Designing a nanobody against a bacterial bifunctional nuclease family protein

The starting design is a 120-residue nanobody that rests its CDR loops on strands, loops and the C-terminal end of a bacterial bifunctional nuclease family protein.

Target: MSKLVEAEVAKVVISQVTEGQLVWLREKGKGEKGRRFVIVIGIFEALAMRRAMMGEAPPRPQTHELIYRILDGLNAQVERVTVSDLRDNTFYAVLTLRVGDKTVEIDARPSDALTIAVHYRVPVFVSEKVFREAAE

Starting binder: EVQLAESGGGLVEPGGSLRLSCAASGRTSTIVGYGWGRQAPGKQRELVATIIGRYWREYVDSVKGRFTISRDNAKNTVYLQMNSLKPEDTAVYYCNAVVVNEYNIATASWGQGTQVTVSS

Folding the sequences together gives this model.
């Protein structure tokens, strides 16, 4: 596994001009000198991520709020999210949970994994490979 | 505000090539990407190519493999290399700058256009 770099979601942008919505990740604690890159995601995932960033809850739980309720109900603790790979223009992520004394790693789309990380305010990591290949 | 100036249009024979350029000026710090659109007579404008950040690119199917979008950030300039041109590529080509406003919404600023005509 490539070296991991702590990162954060810098902003979520709703686009009137592209088919997908734009999410920037950046190196944490580096200011303007930090590397950053964009991931293109769907509208529903972008809106869920914005709700998580703002601490907002919709009147009825949407899909992502249902995920949070399932995790909470099962006493699963979200430990971290890792954007682990970029292959064939597709980003891969891993959601790491703790359930009791066991660690569970779950393959996830970065859009969903990052939304969960933002909701629970847990660390985000990006592999050095992903930064090297995708950074602006 | 962002101002855009297209150049490079003209008359070319089928199978030929053209390179369009578009220079951005004004509030260029709000630009996150660029695009090209085209409008043929009697048709609606269609997006042709988009570039966001350093590497993310998207093309309409009819131009894939023939057109290449690129950017030079030092010059605030976007390019469209058009190869293997066909009569159906005839249109006014418009560049746009993808700008992000204070509400984190991406919108387009459009140029005035440059005519590309592919004809014998």
């Amino acid at each position: 596994m490539s070296k991991l770099v702590e990162a954060e979601v810098a902003k979520v942008v709703i686009s009137q001009v592209t088919e997908g919505q734009l999410v920037w990740l950046r190196e944490k604690g580096k200011g303007e000198k930090g590397r950053r890159f964009v991931i293109v995601i769907g509208i529903f995932e972008a809106l869920a991520m914005r709700r998580a960033m703002m601490g907002e809850a919709p009147p009825r739980p949407q899909t992502h709020e249902l995920i949070y309720r399932i995790l909470d109900g099962l006493n699963a603790q979200v430990e971290r999210v890792t954007v682990s790979d970029l292959r064939d223009n597709t980003f891969y992520a891993v959601l790491t949970l703790r359930v009791g004394d066991k660690t569970v790693e779950i393959d996830a789309r970065p859009s969903d994994a990052l939304t969960i990380a933002v909701h629970y305010r847990v660390p985000v990591f990006v592999s050095e490979k992903v930064f090297r290949e995708a950074a602006e | 505000e962002v101002q855009l100036a297209e150049s490079g249009g003209g008359l070319v024979e089928p199978g030929g090539s053209l390179r369009l350029s578009c220079a951005a000026s004004g509030r260029t710090s709000t630009i996150v990407g660029y695009g090209w659109g085209r409008q043929a007579p009697g048709k609606q404008r269609e997006l042709v190519a988009t570039i966001i950040g350093r590497y993310w690119r998207e093309y309409v199917d009819s131009v894939k493999g023939r057109f290449t979008i690129s950017r030079d950030n030092a010059k605030n300039t976007v390019y469209l290399q058009m190869n293997s041109l066909k009569p159906e590529d005839t249109a006014v080509y418009y560049c746009n700058a993808v700008v992000v406003n204070e509400y984190n919404i991406a919108t387009a600023s459009w140029g005035q256009g440059t005519q590309v005509t592919v004809s014998s």

Every structure and binding outcome here is a prediction from a modeled interface, not a measurement. Numbering is sequential along each chain, and residues are the binder's unless labeled as the target's.

In CDR1, V32 meets target W24. In CDR2, I52 lies against target T18, L22 and V38. CDR3 follows target V13 to V17, making backbone hydrogen bonds through N104 and A106. Each variant is built from and compared with the reference, the best design so far.

We begin with Y55→T, W56→Y and R57→Y. Y55 touches target A134, W56 touches target V40, and R57 has no lasting partner. Probably, the model says, these mutations leave the binder binding more tightly, and this becomes the reference. T55 reaches target L86 and F91 as well as A134, Y56 adds target T18, and Y57 grazes target N89. The smaller threonine may fit this hydrophobic patch better.

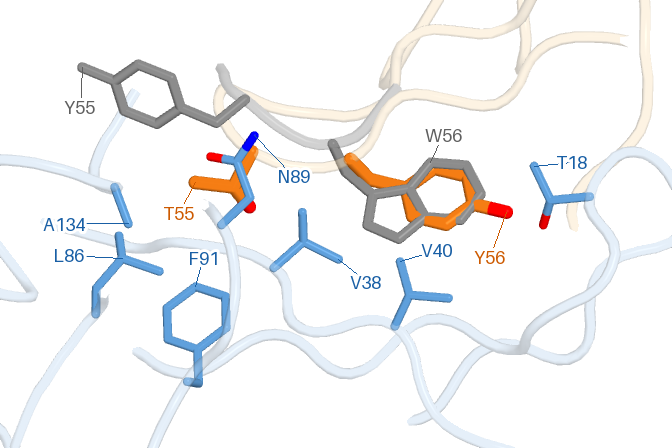
Y55→T and W56→Y near target V40, L86 and F91, with old side chains gray, new ones orange and target residues blue. Here and below, any dashes link polar atoms that lie close in one sampled model; the text follows the consensus of the predictions, so the two can differ.

V32→Y and G53→Y change the valine on target W24 and a glycine skimming target V38 and E136. As modeled, the pair appears to impair binding severely. Y32 hydrogen-bonds to target K11, and Y53 meets target W24, F37, V38 and E136. These added contacts do not explain the loss.

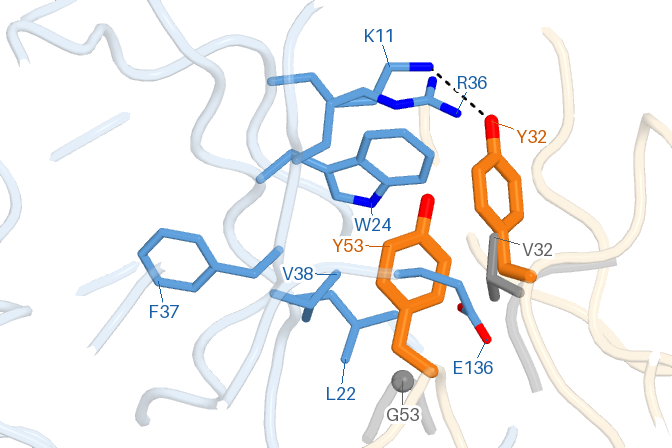
G53→Y and V32→Y near target K11, W24 and V38.

Next come V32→L, R54→L and Y56→F. V32 touches target W24, Y56 touches target T18 and V40, and R54 hydrogen-bonds to the target backbone at R132 and A135. This binder is expected to bind far less avidly than the reference. Packing persists, but leucine cannot make arginine's hydrogen bonds, which may contribute.

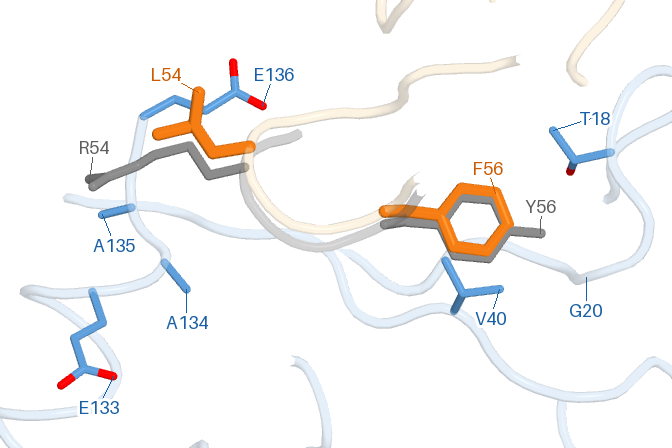
R54→L and Y56→F near target T18, V40 and E136.

T55→Y, E58→K and A108→E alter residues on the target's L86 patch, E19 and V17, respectively. The prediction is that they leave the binder binding much less tightly. K58 forms a salt bridge with target E19 and E108 keeps target V17, but Y55 leaves the patch, perhaps because its ring is too large.

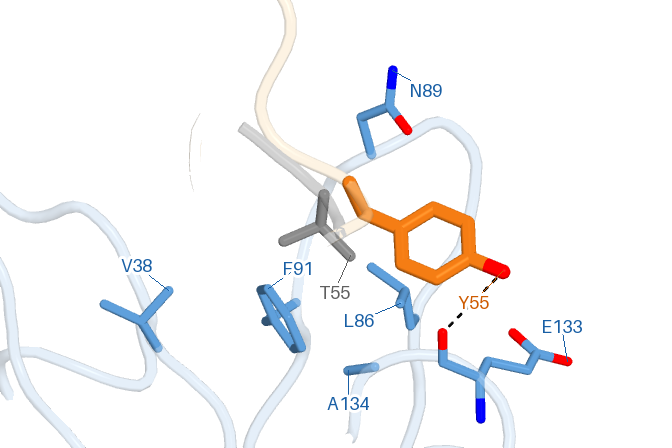
T55→Y near target L86, N89 and F91.

Consider T55→L, Y56→R and N104→D. T55 occupies the patch, Y56 spans target T18 and V40, and N104 contacts target V13 and I14. The modeled effect is greatly impaired binding. D104 gains a salt bridge to target K11, but L55 loses target L86 and F91, and R56 loses target T18. The lost packing plausibly outweighs the charge pair.

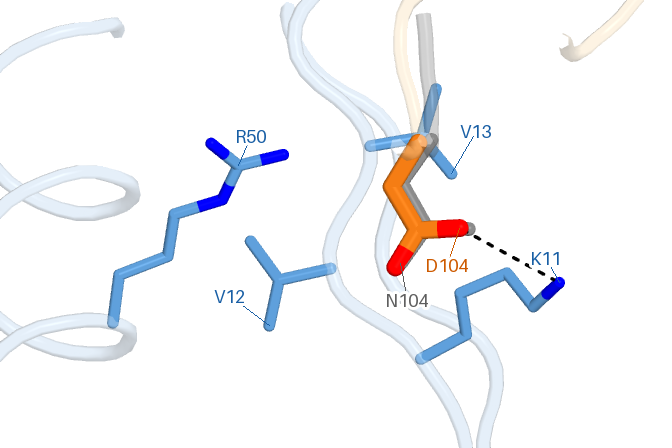
N104→D near target K11, V13 and R50.

G53→K and R54→I replace two residues beside target E136. This binder should, by prediction, bind less avidly than the reference. K53 pairs with that glutamate, but the hydrogen bonds from position 54 disappear and I52 loses target V38, possibly too high a price.

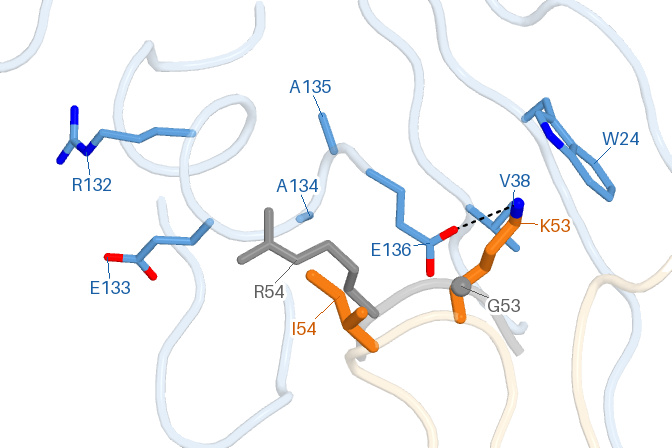
G53→K and R54→I near target V38, A134 and E136.

Now take I52→K, Y57→F and N104→V. I52 rests on target T18, L22 and V38, Y57 grazes target N89, and N104 bonds to target I14. The computed result is a much looser grip. The binder shifts: K52 turns to the backbone of target E19 and G20, F57 meets target N89, and V104 disengages. A charged side chain probably suits isoleucine's largely nonpolar site poorly.

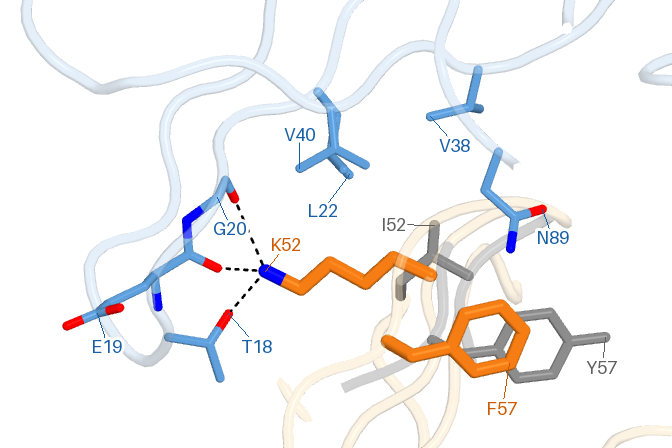
I52→K and Y57→F near target E19, L22 and N89.

Y57→F and E58→R change the tyrosine near target N89 and a glutamate close to the like-charged target E19. What is modeled here appears to enhance binding, and both mutations enter the reference. F57 settles against target N89, while R58 has no steady partner. Relief of charge repulsion may be what helps.

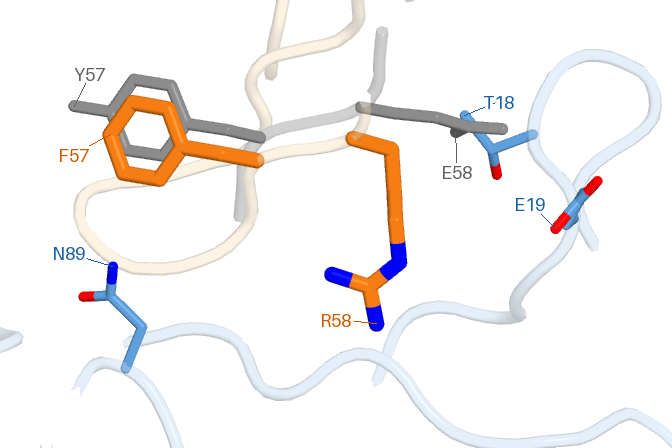
Y57→F and E58→R near target E19 and N89.

T55→Y, F57→R and A108→E replace residues touching the target's L86 patch, N89 and V17. This binder is expected to bind less avidly than the reference. Y55 hydrogen-bonds to the backbone of target E133 but loses target F91, R57 only brushes target N89, and E108 stays on target V17. Poorer CDR2 packing is a plausible cause.

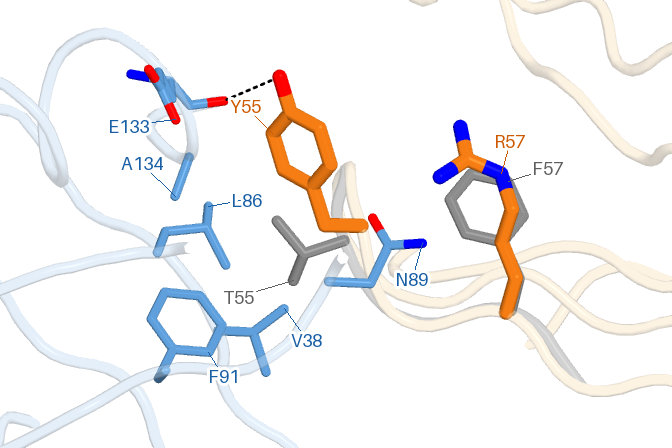
T55→Y and F57→R near target N89, F91 and E133.

R54→G and T55→Y replace the arginine bonded to target A135 and the threonine in the patch. Probably, going by the model, they leave the binder binding far less tightly. G54 makes no lasting contact, and Y55 again misses target F91. Glycine may also loosen the loop.

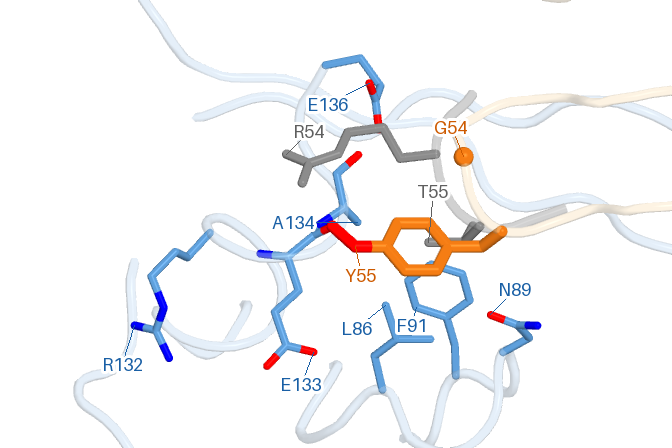
R54→G and T55→Y near target F91, E133 and A134.

F57→Y and N104→D alter contacts with target N89 and with target V13 and I14. In the model, binding appears essentially unaffected, so the reference stands. D104 trades target V13 for a salt bridge to target K11, while Y57 eases away from target N89. Gains and losses may cancel.

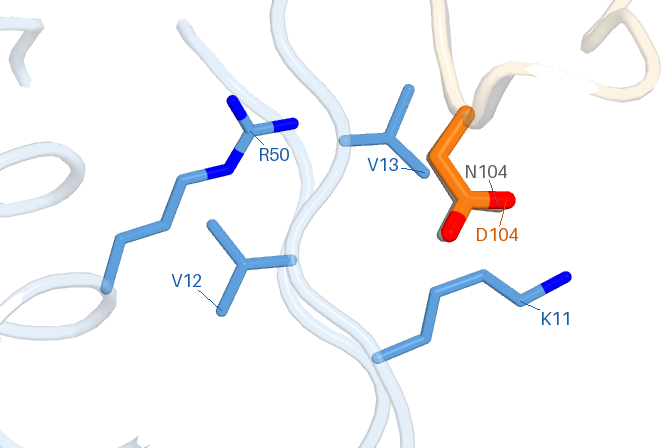
N104→D near target K11 and V13.

With V32→I, Y56→N and A106→L, the old partners are target W24, target V40, and target I14 to Q16. The binder is predicted to bind far less avidly than the reference. I32 and N56 keep their partners. L106 gains packing but loses its backbone hydrogen bonds, as does N104, suggesting that bulk displaces CDR3.

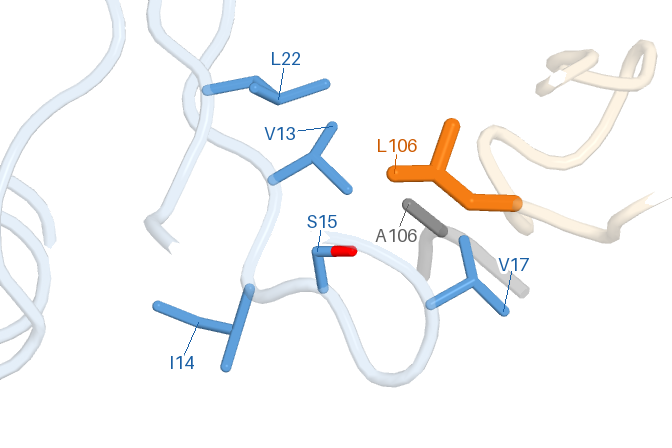
A106→L near target V13, S15, V17 and L22.

N104→D, I105→T and A108→E change residues lying on target V13, Q16 and V17. By prediction, they leave the binder binding more tightly, and this becomes the reference. D104 exchanges its old contacts for a salt bridge to target K11, T105 comes free, and E108 keeps target V17. The charge pair may help, although it brought no net gain in earlier combinations.

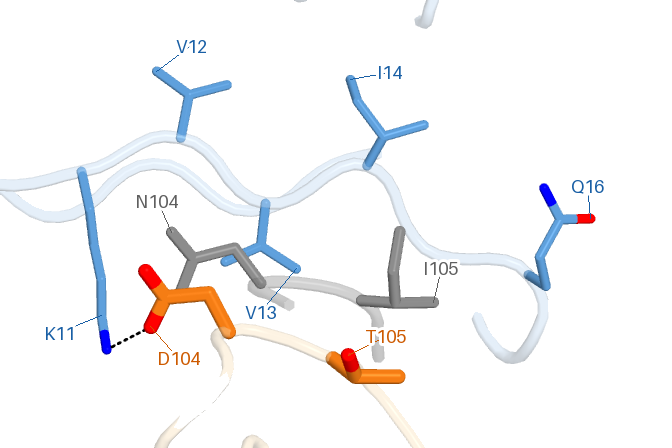
N104→D and I105→T near target K11, V13 and Q16.

I52→F and T55→L enlarge the residue on target T18, L22 and V40 and the one in the patch. What is modeled in this case appears to impair binding sharply. F52 loses target V40, and although L55 retains the patch, F57 loses target N89. Extra bulk may disturb how CDR2 sits.

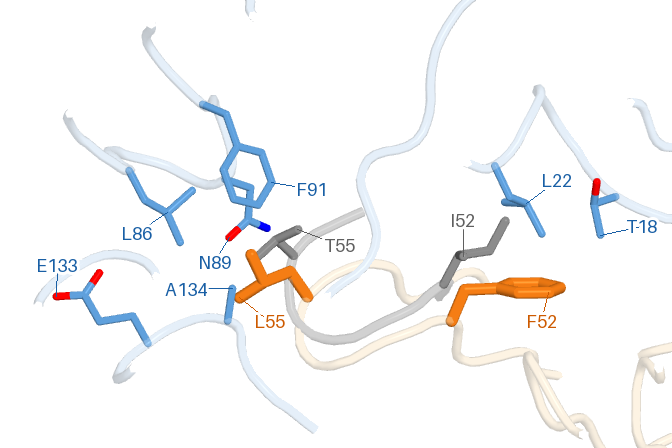
I52→F and T55→L near target L22, L86 and F91.

Take T55→Y, R58→K and V100→E. T55 fills the patch, R58 skims target E19, and V100 touches target W24. This binder is expected to bind less avidly than the reference. K58 and E100 form salt bridges with target E19 and K11, but D104 loses its own and Y55 misses target F91. These losses may outweigh the new pairs.

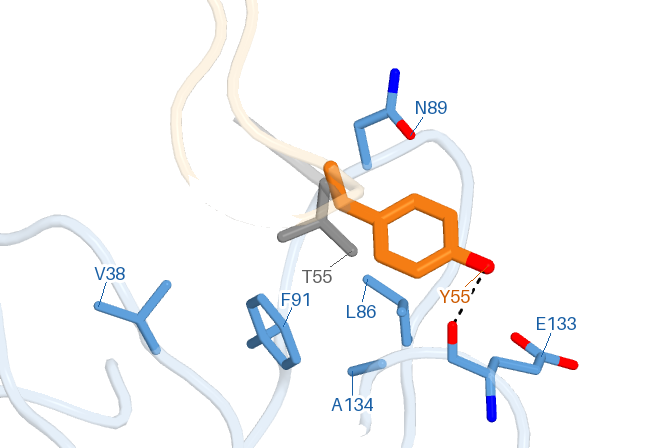
T55→Y near target L86, F91 and E133.

The best design carries Y55→T, W56→Y, R57→F, E58→R, N104→D, I105→T and A108→E, and is predicted to bind far more tightly than the start, with a confidently modeled interface.

Final binder: EVQLAESGGGLVEPGGSLRLSCAASGRTSTIVGYGWGRQAPGKQRELVATIIGRTYFRYVDSVKGRFTISRDNAKNTVYLQMNSLKPEDTAVYYCNAVVVNEYDTATESWGQGTQVTVSS

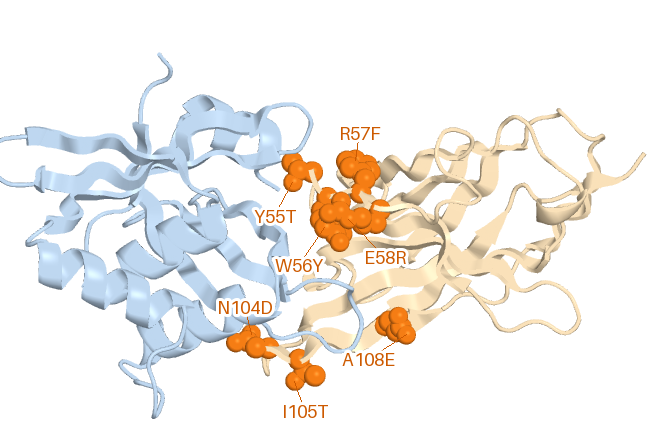
The final complex, with the target pale blue, the binder pale orange and mutated side chains as orange spheres.

For this target, the predictions favor compact side chains on its hydrophobic surfaces: V32 and V100 on target W24, I52 on target L22 and V40, and T55 on target L86, F91 and A134. Aromatic Y56 and F57 cover target V40 and N89, and R54 hydrogen-bonds to the target's C-terminal backbone. In CDR3, they favor a small A106 on target S15, and an acidic D104 facing target K11 when accompanied by T105 and E108.

The predictions discourage extra bulk at 32, 52, 53, 55 and 106, loss of R54 or Y56, and an acid at 58 beside target E19. No mutation was tested alone, so these preferences are inferences from combinations. Across those combinations, a new salt bridge does not appear to make up for a poorly seated CDR2.